# Reading edits to a minibinder against an SCP2 domain-containing protein

The target is an SCP2 domain-containing protein from Intrasporangiaceae.

Target sequence: MLDLTTATPEQLKALEPGEFIAVVRTMSDGELGALMRGPNRAPIVENVFERMPQIFRPERAGDARALTHWTITERPDGGEDRYTVAVADGTCRVTEGHEGDASLSLTLTPVAFVKIISKTGNPVMMFMTGKLKASGDLGLAASIAGWFEPPTA

Starting binder sequence: GPATTIEDVVEYAYGEHEEYMKKAAEEFKKYLIDNGITENPAEIEEEEAKKALEKFLAEKKAQQ

The predicted pose of the binder on its target:
């Protein structure tokens, strides 16, 4: 398997979602933390949001209408990564930054972010421990990971 | 098992309102610190957190 810590941006871009998830499943929370404190945080975050509309499964979201603000904390420069994900009418659109009025706002540590998108962590447990902060429609918070195609082995 | 306990928390929280869920999370984080399980709940490994949550919920249920 590819070592995500030492991978080049080109290797990360070429990595299939299923391959990314398989590697993440082998990593401890400490190892994931170290990864996201390093230079590969940026391409990992960018790739995830770029692919999000492509792996969206409309049938799993049904007629849901949700504008979600995502904040990924603990960026090494002291900032945050901010995104807006709009799901409506069977489509998913993603923009950088926080735009519009969110029906749900998610603030995640980098480790929580990686585990939610890879379906290797439980959002309720992350909320209970403070790795995930959520405001707005909490039912959507529990559901969102399920709207996107899981990896196949 | 852990899956059953997590499902119970989800059902309890999402059958109620947002304020109740936030209060439960604050109580659980305090439980983790007060019982010496972790100094920093946001850094706890998920499996350790699941085991602690089971104990926390069992203790709350026994007090009812």
């Amino acid at each position: 398997m590819l070592d995500l810590t030492t991978a080049t941006p080109e290797q990360l871009k070429a990595l299939e979602p299923g391959e990314f998830i398989a590697v993440v499943r082998t990593m401890s929370d400490g190892e994931l933390g170290a990864l996201m404190r390093g230079p590969n945080r940026a391409p990992i975050v960018e790739n995830v949001f770029e692919r999000m509309p492509q792996i969206f499964r409309p049938e799993r979201a049904g007629d849901a209408r949700a504008l979600t603000h995502w904040t990924i904390t603990e960026r090494p420069d002291g900032g945050e990564d901010r995104y807006t994900v709009a799901v409506a009418d069977g489509t998913c659109r993603v923009t950088e930054g926080h735009e519009g009025d969110a029906s749900l706002s998610l603030t995640l540590t980098p480790v929580a972010f990686v585990k939610i998108i890879s379906k290797t962590g439980n959002p309720v447990m992350m909320f209970m421990t403070g790795k995930l902060k959520a405001s707005g429609d909490l039912g959507l918070a529990a559901s969102i990971a399920g709207w996107f195609e899981p990896p196949t082995a | 098992g852990p899956a059953t306990t997590i499902e119970d928390v989800v059902e309890y929280a999402y059958g109620e309102h947002e304020e109740y869920m936030k209060k439960a999370a604050e109580e659980f984080k305090k439980y983790l610190i007060d019982n010496g399980i972790t100094e920093n709940p946001a850094e706890i490994e998920e499996e350790e957190a699941k085991k602690a949550l089971e104990k926390f919920l069992a203790e709350k249920k026994a007090q009812q």

All structures and effects on binding described here are computed, and none has been tested by experiment.

## K29Q

Could K29Q weaken the interaction with the target?

Prediction: Unlikely; it should strengthen it.

In the binder's second helix, K29 rests against target T129. Glutamine keeps that contact and adds a hydrogen bond to the backbone of target M128. Its shorter, neutral side chain seems better placed to reach that backbone. This candidate becomes the parent, the best design so far, on which the next edit is made and against which it is judged.

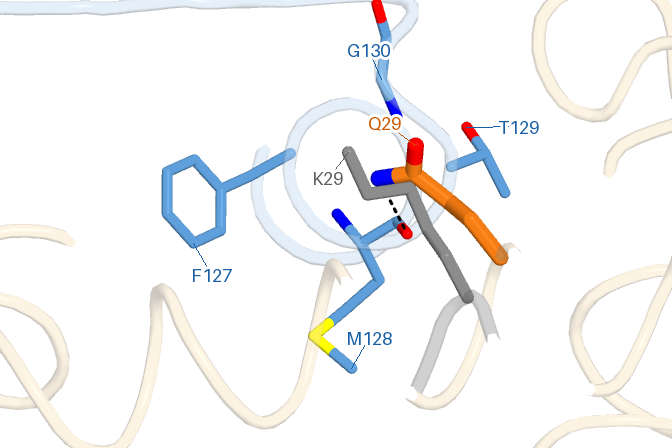
K29Q is shown with the old side chain in gray, the new one in orange, and target F127, M128, T129 and G130 in blue. Here and below, any dashes link polar atoms that lie close in one sampled model; a bond that most other predictions lack is treated as absent in the text.

## P41N

Does P41N make the binder stick better to the target?

Prediction: No, it makes binding worse.

Binder P41 lies in a loop and grazes target T129 and K131, whereas asparagine makes no lasting contact. Elsewhere, binder I6 and E18 gain contacts, but Y14 loses target L138 and E45 loses target D29. Proline restricts the backbone, so its value may lie in shaping the loop. The parent keeps P41.

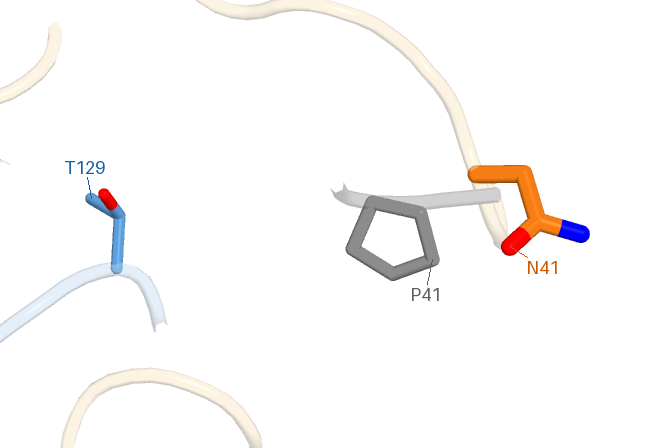
P41N is shown beside target T129.

## I44Q

Does I44Q strengthen or weaken the complex with the target?

Prediction: It weakens it greatly.

In the same binder loop, I44 packs against target T129 and forms a backbone hydrogen bond with target K131. With glutamine, the binder cannot be placed reliably, so there are no new contacts to interpret. A branched, nonpolar side chain may be needed to seat this loop. The edit is dropped.

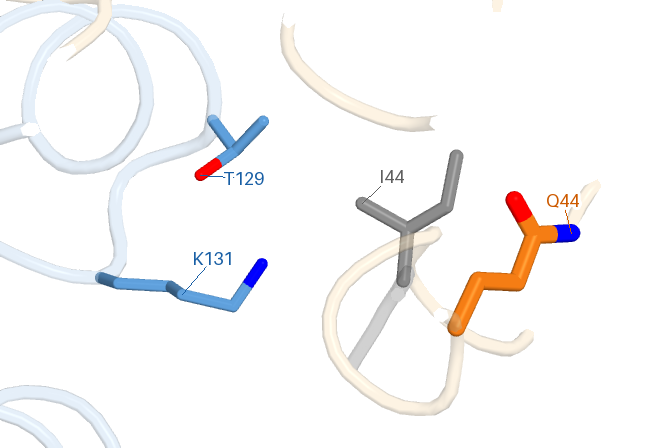
The I44Q variant is overlaid on the parent's pose, with target T129 and K131.

## I44E

Would you expect I44E to help this binder engage the target?

Prediction: No, it should severely hinder engagement.

Glutamate might seem a partner for the positive charge of target K131, yet no dependable binding arrangement emerges. As with glutamine, a likely cost is the loss of isoleucine's fit against target T129, and partly burying a charge could add to it. I44 stays.

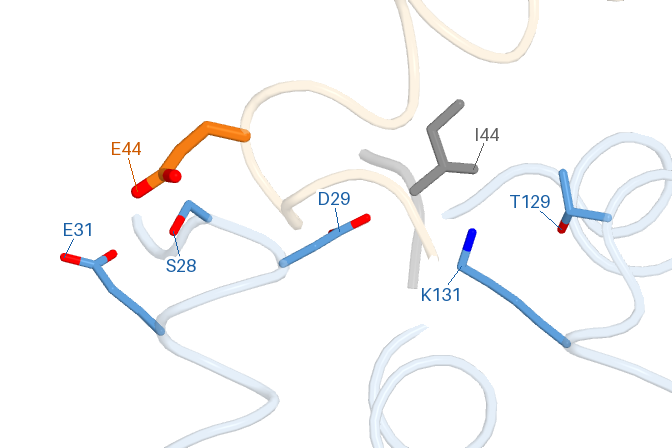
The I44E variant is overlaid on the parent's pose, with target S28, D29, E31, T129 and K131.

## E45D

Does E45D make this design a weaker binder?

Prediction: No, binding is essentially unchanged.

Binder loop residue E45 lies against target D29, bringing like charges together. The shorter aspartate keeps the charge but has no consistent contact with the target. Lost packing and eased repulsion may cancel, or neither may matter much. The parent retains E45.

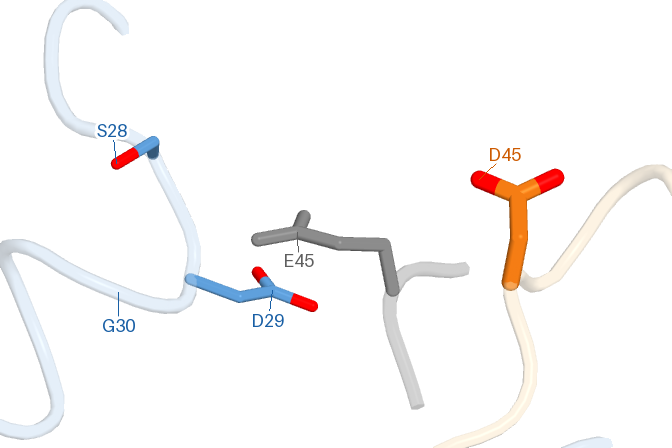
E45D is shown with target S28, D29 and G30.

## P41L

How does the P41L variant bind compared with the parent?

Prediction: It binds more weakly.

Leucine, like proline, only brushes target T129 and K131. The binder shifts, however, and its Y14 loses contact with target L138, as it does with P41N. That polar and nonpolar replacements both fall short supports a structural role for proline, which is kept.

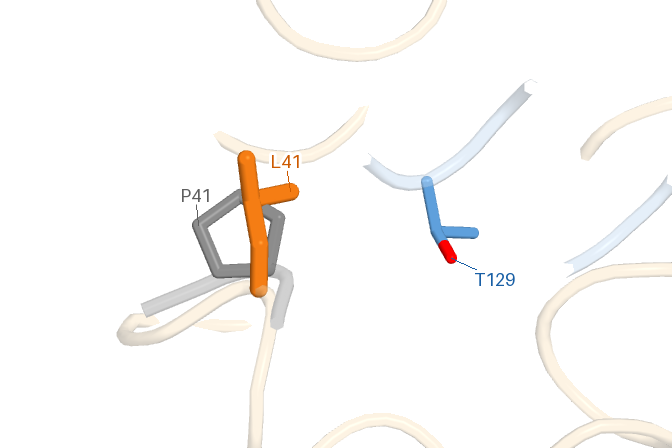
P41L is shown beside target T129.

## V9F+V10L

Could V9F+V10L weaken the interaction with the target?

Prediction: Unlikely; it should stay similar.

In the parent's first helix, V9 sits against target V124, while V10 only skims target L138, G139 and A142. After the edits, F9 has no regular partner and L10 meets target V124 and M128. The nonpolar contact seems to pass from one position to its neighbor with little net effect. Neither edit is carried forward.

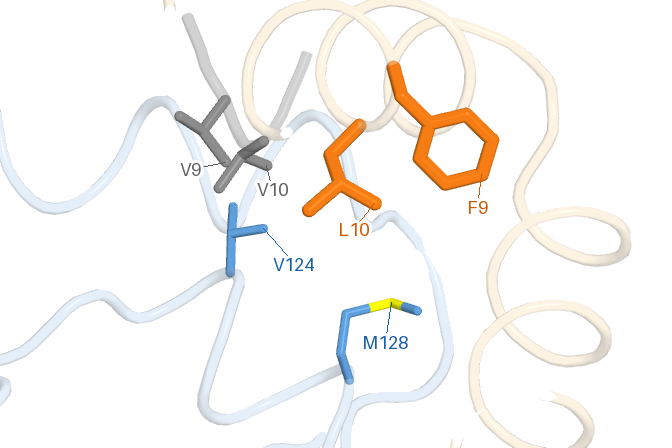
V9F+V10L is shown with target V124 and M128, with the parent overlaid on the new pose.

## I44W+A49E

In your view, does I44W+A49E give the binder a better hold on the target?

Prediction: No, it makes binding much worse.

Binder I44 normally lies against target T129, and A49, in the third helix, lightly touches target M125 and T129. This candidate has no trustworthy pose. Tryptophan may be too bulky for the loop's seat, and glutamate may crowd a charge against a largely nonpolar patch. Their effects cannot be separated, and both are discarded.

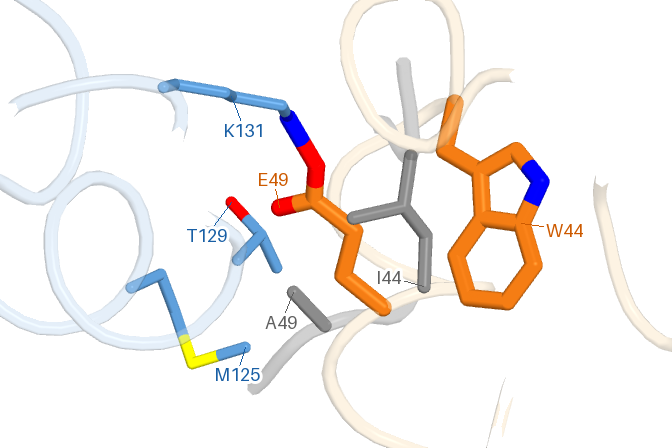
I44W+A49E is shown with target M125, T129 and K131.

## E46P

Does E46P strengthen or weaken the complex?

Prediction: It weakens it sharply.

At the start of the binder's third helix, E46 forms a salt bridge with target K115, hydrogen-bonds to the backbone of target N122 and leans on target M125. Proline's side chain can make neither polar interaction, and its ring constrains the backbone. Either change could explain why the binder finds no convincing placement. E46 remains.

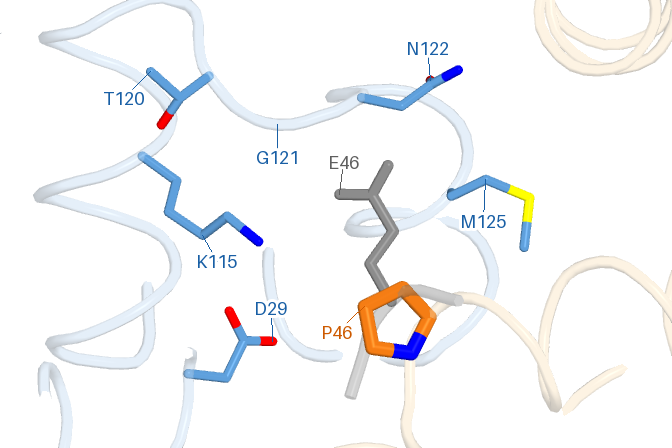
E46P is shown with target D29, K115, T120, G121, N122 and M125.

## A49Q

Would you expect A49Q to help the binder engage the target?

Prediction: No, it should hinder engagement.

Where binder A49 hardly reaches target M125 and T129, glutamine packs against both and hydrogen-bonds to the M125 backbone. Binder P41 also settles onto target T129, but binder E46 loses its contact with M125. The added contacts do not explain the decline; perhaps a larger residue here displaces a more useful neighbor. The parent keeps A49.

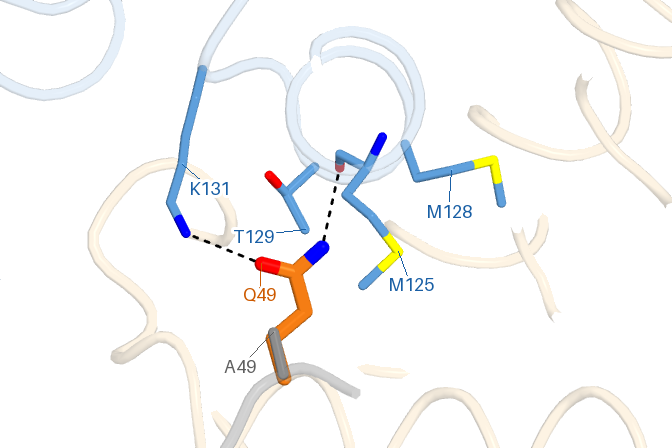
A49Q is shown with target M125, M128, T129 and K131.

## A24L

Does A24L make this design a weaker binder?

Prediction: No, a stronger one.

A24, in the binder's second helix, scarcely reaches target M128. Leucine spans the gap and packs against it, and binder E18 gains a hydrogen bond to the backbone of target G136. Covering more of the nonpolar methionine is a plausible source of the gain. This candidate becomes the parent.

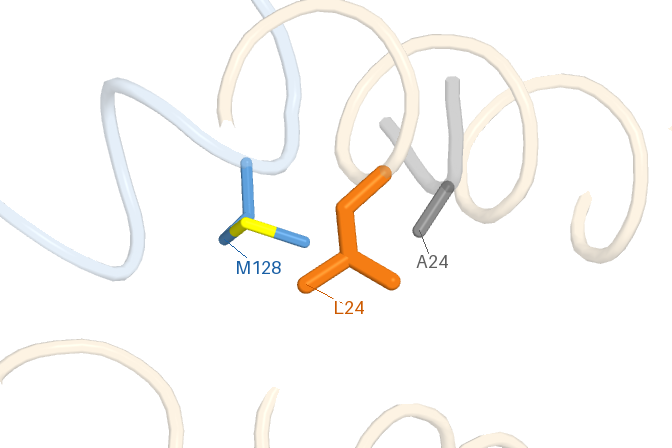
A24L is shown beside target M128.

## V10E+E16G

How does the V10E+E16G variant bind compared with the parent?

Prediction: It binds more tightly.

In the current parent, first-helix V10 contacts target V124. Glutamate preserves that contact and adds a hydrogen bond to target N122. In the following binder loop, E16 has no stable partner, while G16 comes just within reach of target L138 and G139. The longer polar side chain could help, as could a more pliable loop, but neither edit is tested alone. Both enter the parent.

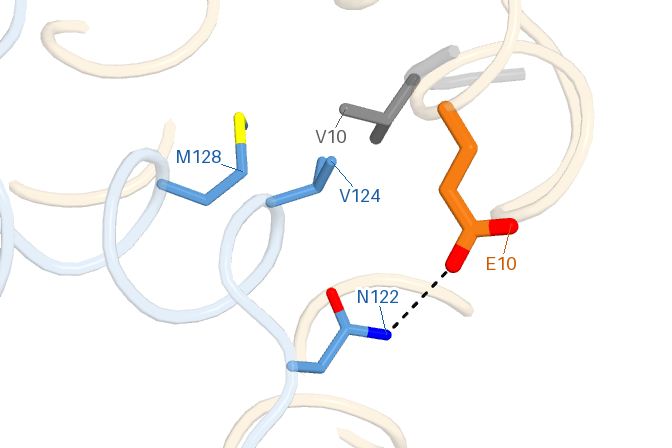
V10E is shown with target N122, V124 and M128.

## E10Q

Could E10Q weaken the interaction with the target?

Prediction: Unlikely; it should stay about the same.

Binder Q10 still rests on target V124 but lacks the hydrogen bond to target N122. This suggests that neither that bond nor the negative charge is essential, and it cautions against crediting the bond for the previous gain. E10 stays in the parent.

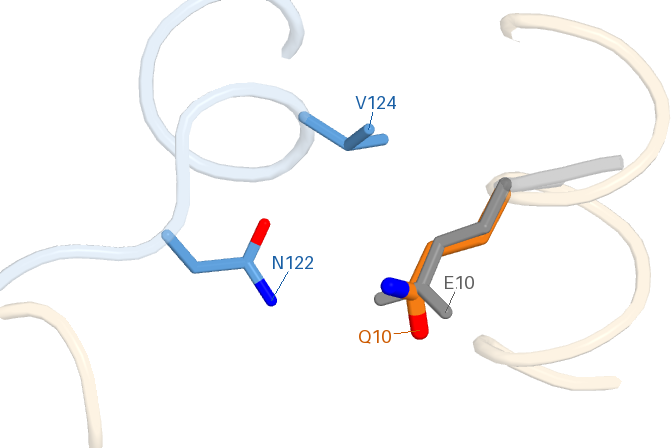
E10Q is shown with target N122 and V124.

## M21V+E46Q

Does M21V+E46Q make the binder stick better to the target?

Prediction: No, binding becomes far worse.

In the parent, second-helix M21 lies against target F127, while E46 contacts target G121, N122 and M125 and hydrogen-bonds to the N122 backbone. In the candidate, V21 meets target M128 and Q46 meets target A142 instead. Such different partners suggest that the binder has moved. Valine's shorter reach or the lost charge could be responsible, and neither edit is kept.

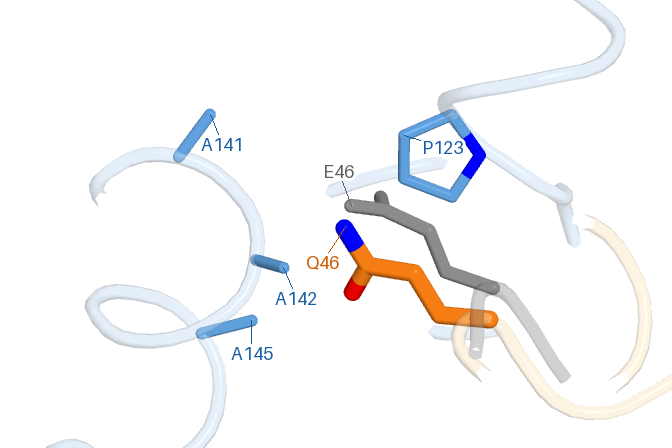
E46Q is shown with target P123, A141, A142 and A145, with the parent overlaid on the new pose.

## P41V+A49K

Does P41V+A49K strengthen or weaken the complex?

Prediction: It weakens it substantially.

The parent's P41 rests on target T129, and its A49 grazes target M125 and T129. The candidate docks differently: V41 meets target F127, while K49 contacts target F127, M128 and G130 and hydrogen-bonds to the F127 backbone. These contacts apparently cannot make up for the original arrangement. The result agrees with the earlier costs of replacing either residue, and the parent stands.

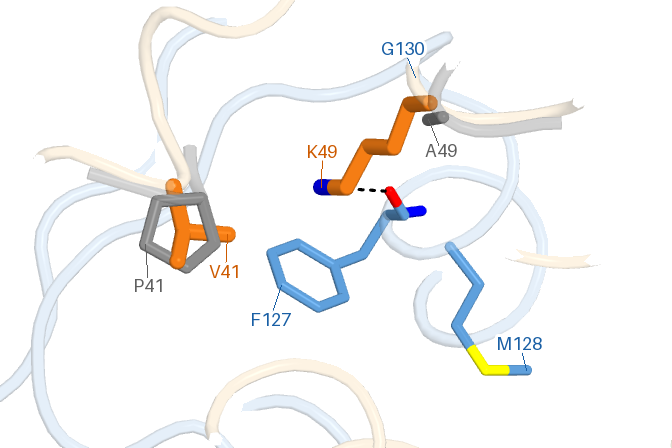
P41V+A49K is shown with target F127, M128 and G130, with the parent overlaid on the new pose.

## A13G+G16A

Would you expect A13G+G16A to help the binder engage the target?

Prediction: No, it should make engagement poorer.

Glycine removes the methyl group that binder A13, in the first helix, sets against target V124. Alanine at binder position 16 loses the loop's faint contact with target L138 and G139, and binder E18 no longer packs against target G136. Lost packing, a less stable helix or a stiffer loop could each contribute. Both edits are dropped.

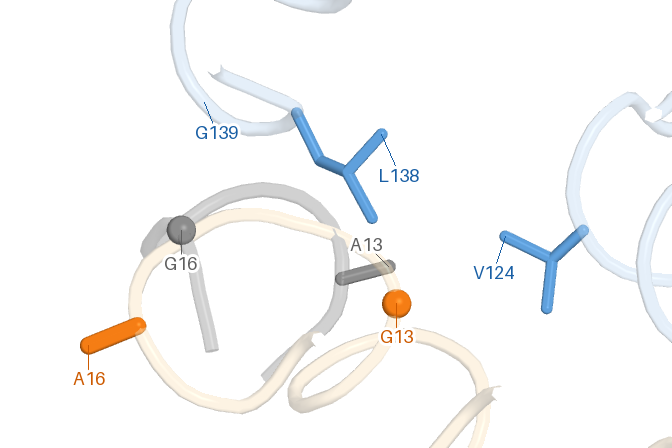
A13G+G16A is shown with target V124, L138 and G139.

## A13F+K22Q

Does A13F+K22Q make this design a weaker binder?

Prediction: No, it makes it a stronger one.

Binder A13 reaches only target V124, but phenylalanine extends across V124, F127 and L138, a nonpolar patch suited to an aromatic ring. In the binder's second helix, K22 merely brushes target F127, whereas glutamine packs against it and hydrogen-bonds to the backbone of target A134. Either edit or both may supply the gain, and both are carried forward.

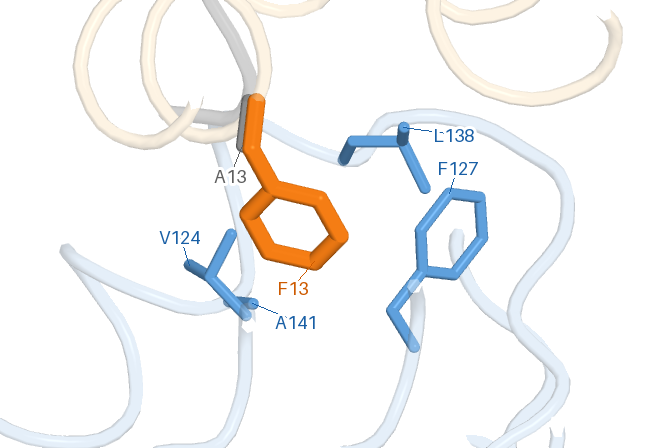
A13F is shown with target V124, F127, L138 and A141.

## The resulting design

The best design overall is K29Q+A24L+V10E+E16G+A13F+K22Q. It is predicted to bind far better than the starting binder, and its interface is modeled with confidence.

Final sequence: GPATTIEDVEEYFYGGHEEYMQKLAEEFQKYLIDNGITENPAEIEEEEAKKALEKFLAEKKAQQ

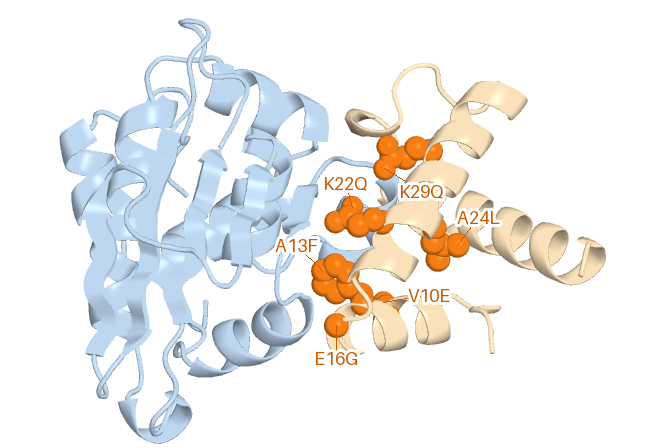
The whole final complex is shown with the target in pale blue, the binder in pale orange, and the side chains that differ from the start as orange spheres.

## What this target wants from a binder

The predictions favor nonpolar cover over target V124, M125, F127, M128 and L138. Binder F13, Y14 and M21 share the patch formed by V124, F127 and L138. Binder V9, L24, A25, F28 and L53 surround target M128, with leucine preferred over alanine at position 24, while binder K50 and L53 lie against target M125.

Around this core, the favored design uses polar side chains that reach the target's backbone: binder Q29 to M128, Q22 to A134, E18 to G136 and E46 to N122. Of the added glutamines, only Q29 shows a benefit in isolation. Binder position 10 accepts glutamate or glutamine, and position 45 accepts glutamate or aspartate. Glycine appears to suit position 16, though the evidence comes only from paired edits.

Near target T129, the predictions favor keeping the binder's rigid P41, branched nonpolar I44 and small A49. They disfavor polar replacements at 44, proline at 46 and longer polar or charged side chains at 49, as well as the pairs I44W+A49E, M21V+E46Q and A13G+G16A. Added contacts appear most useful when they leave the existing fit intact.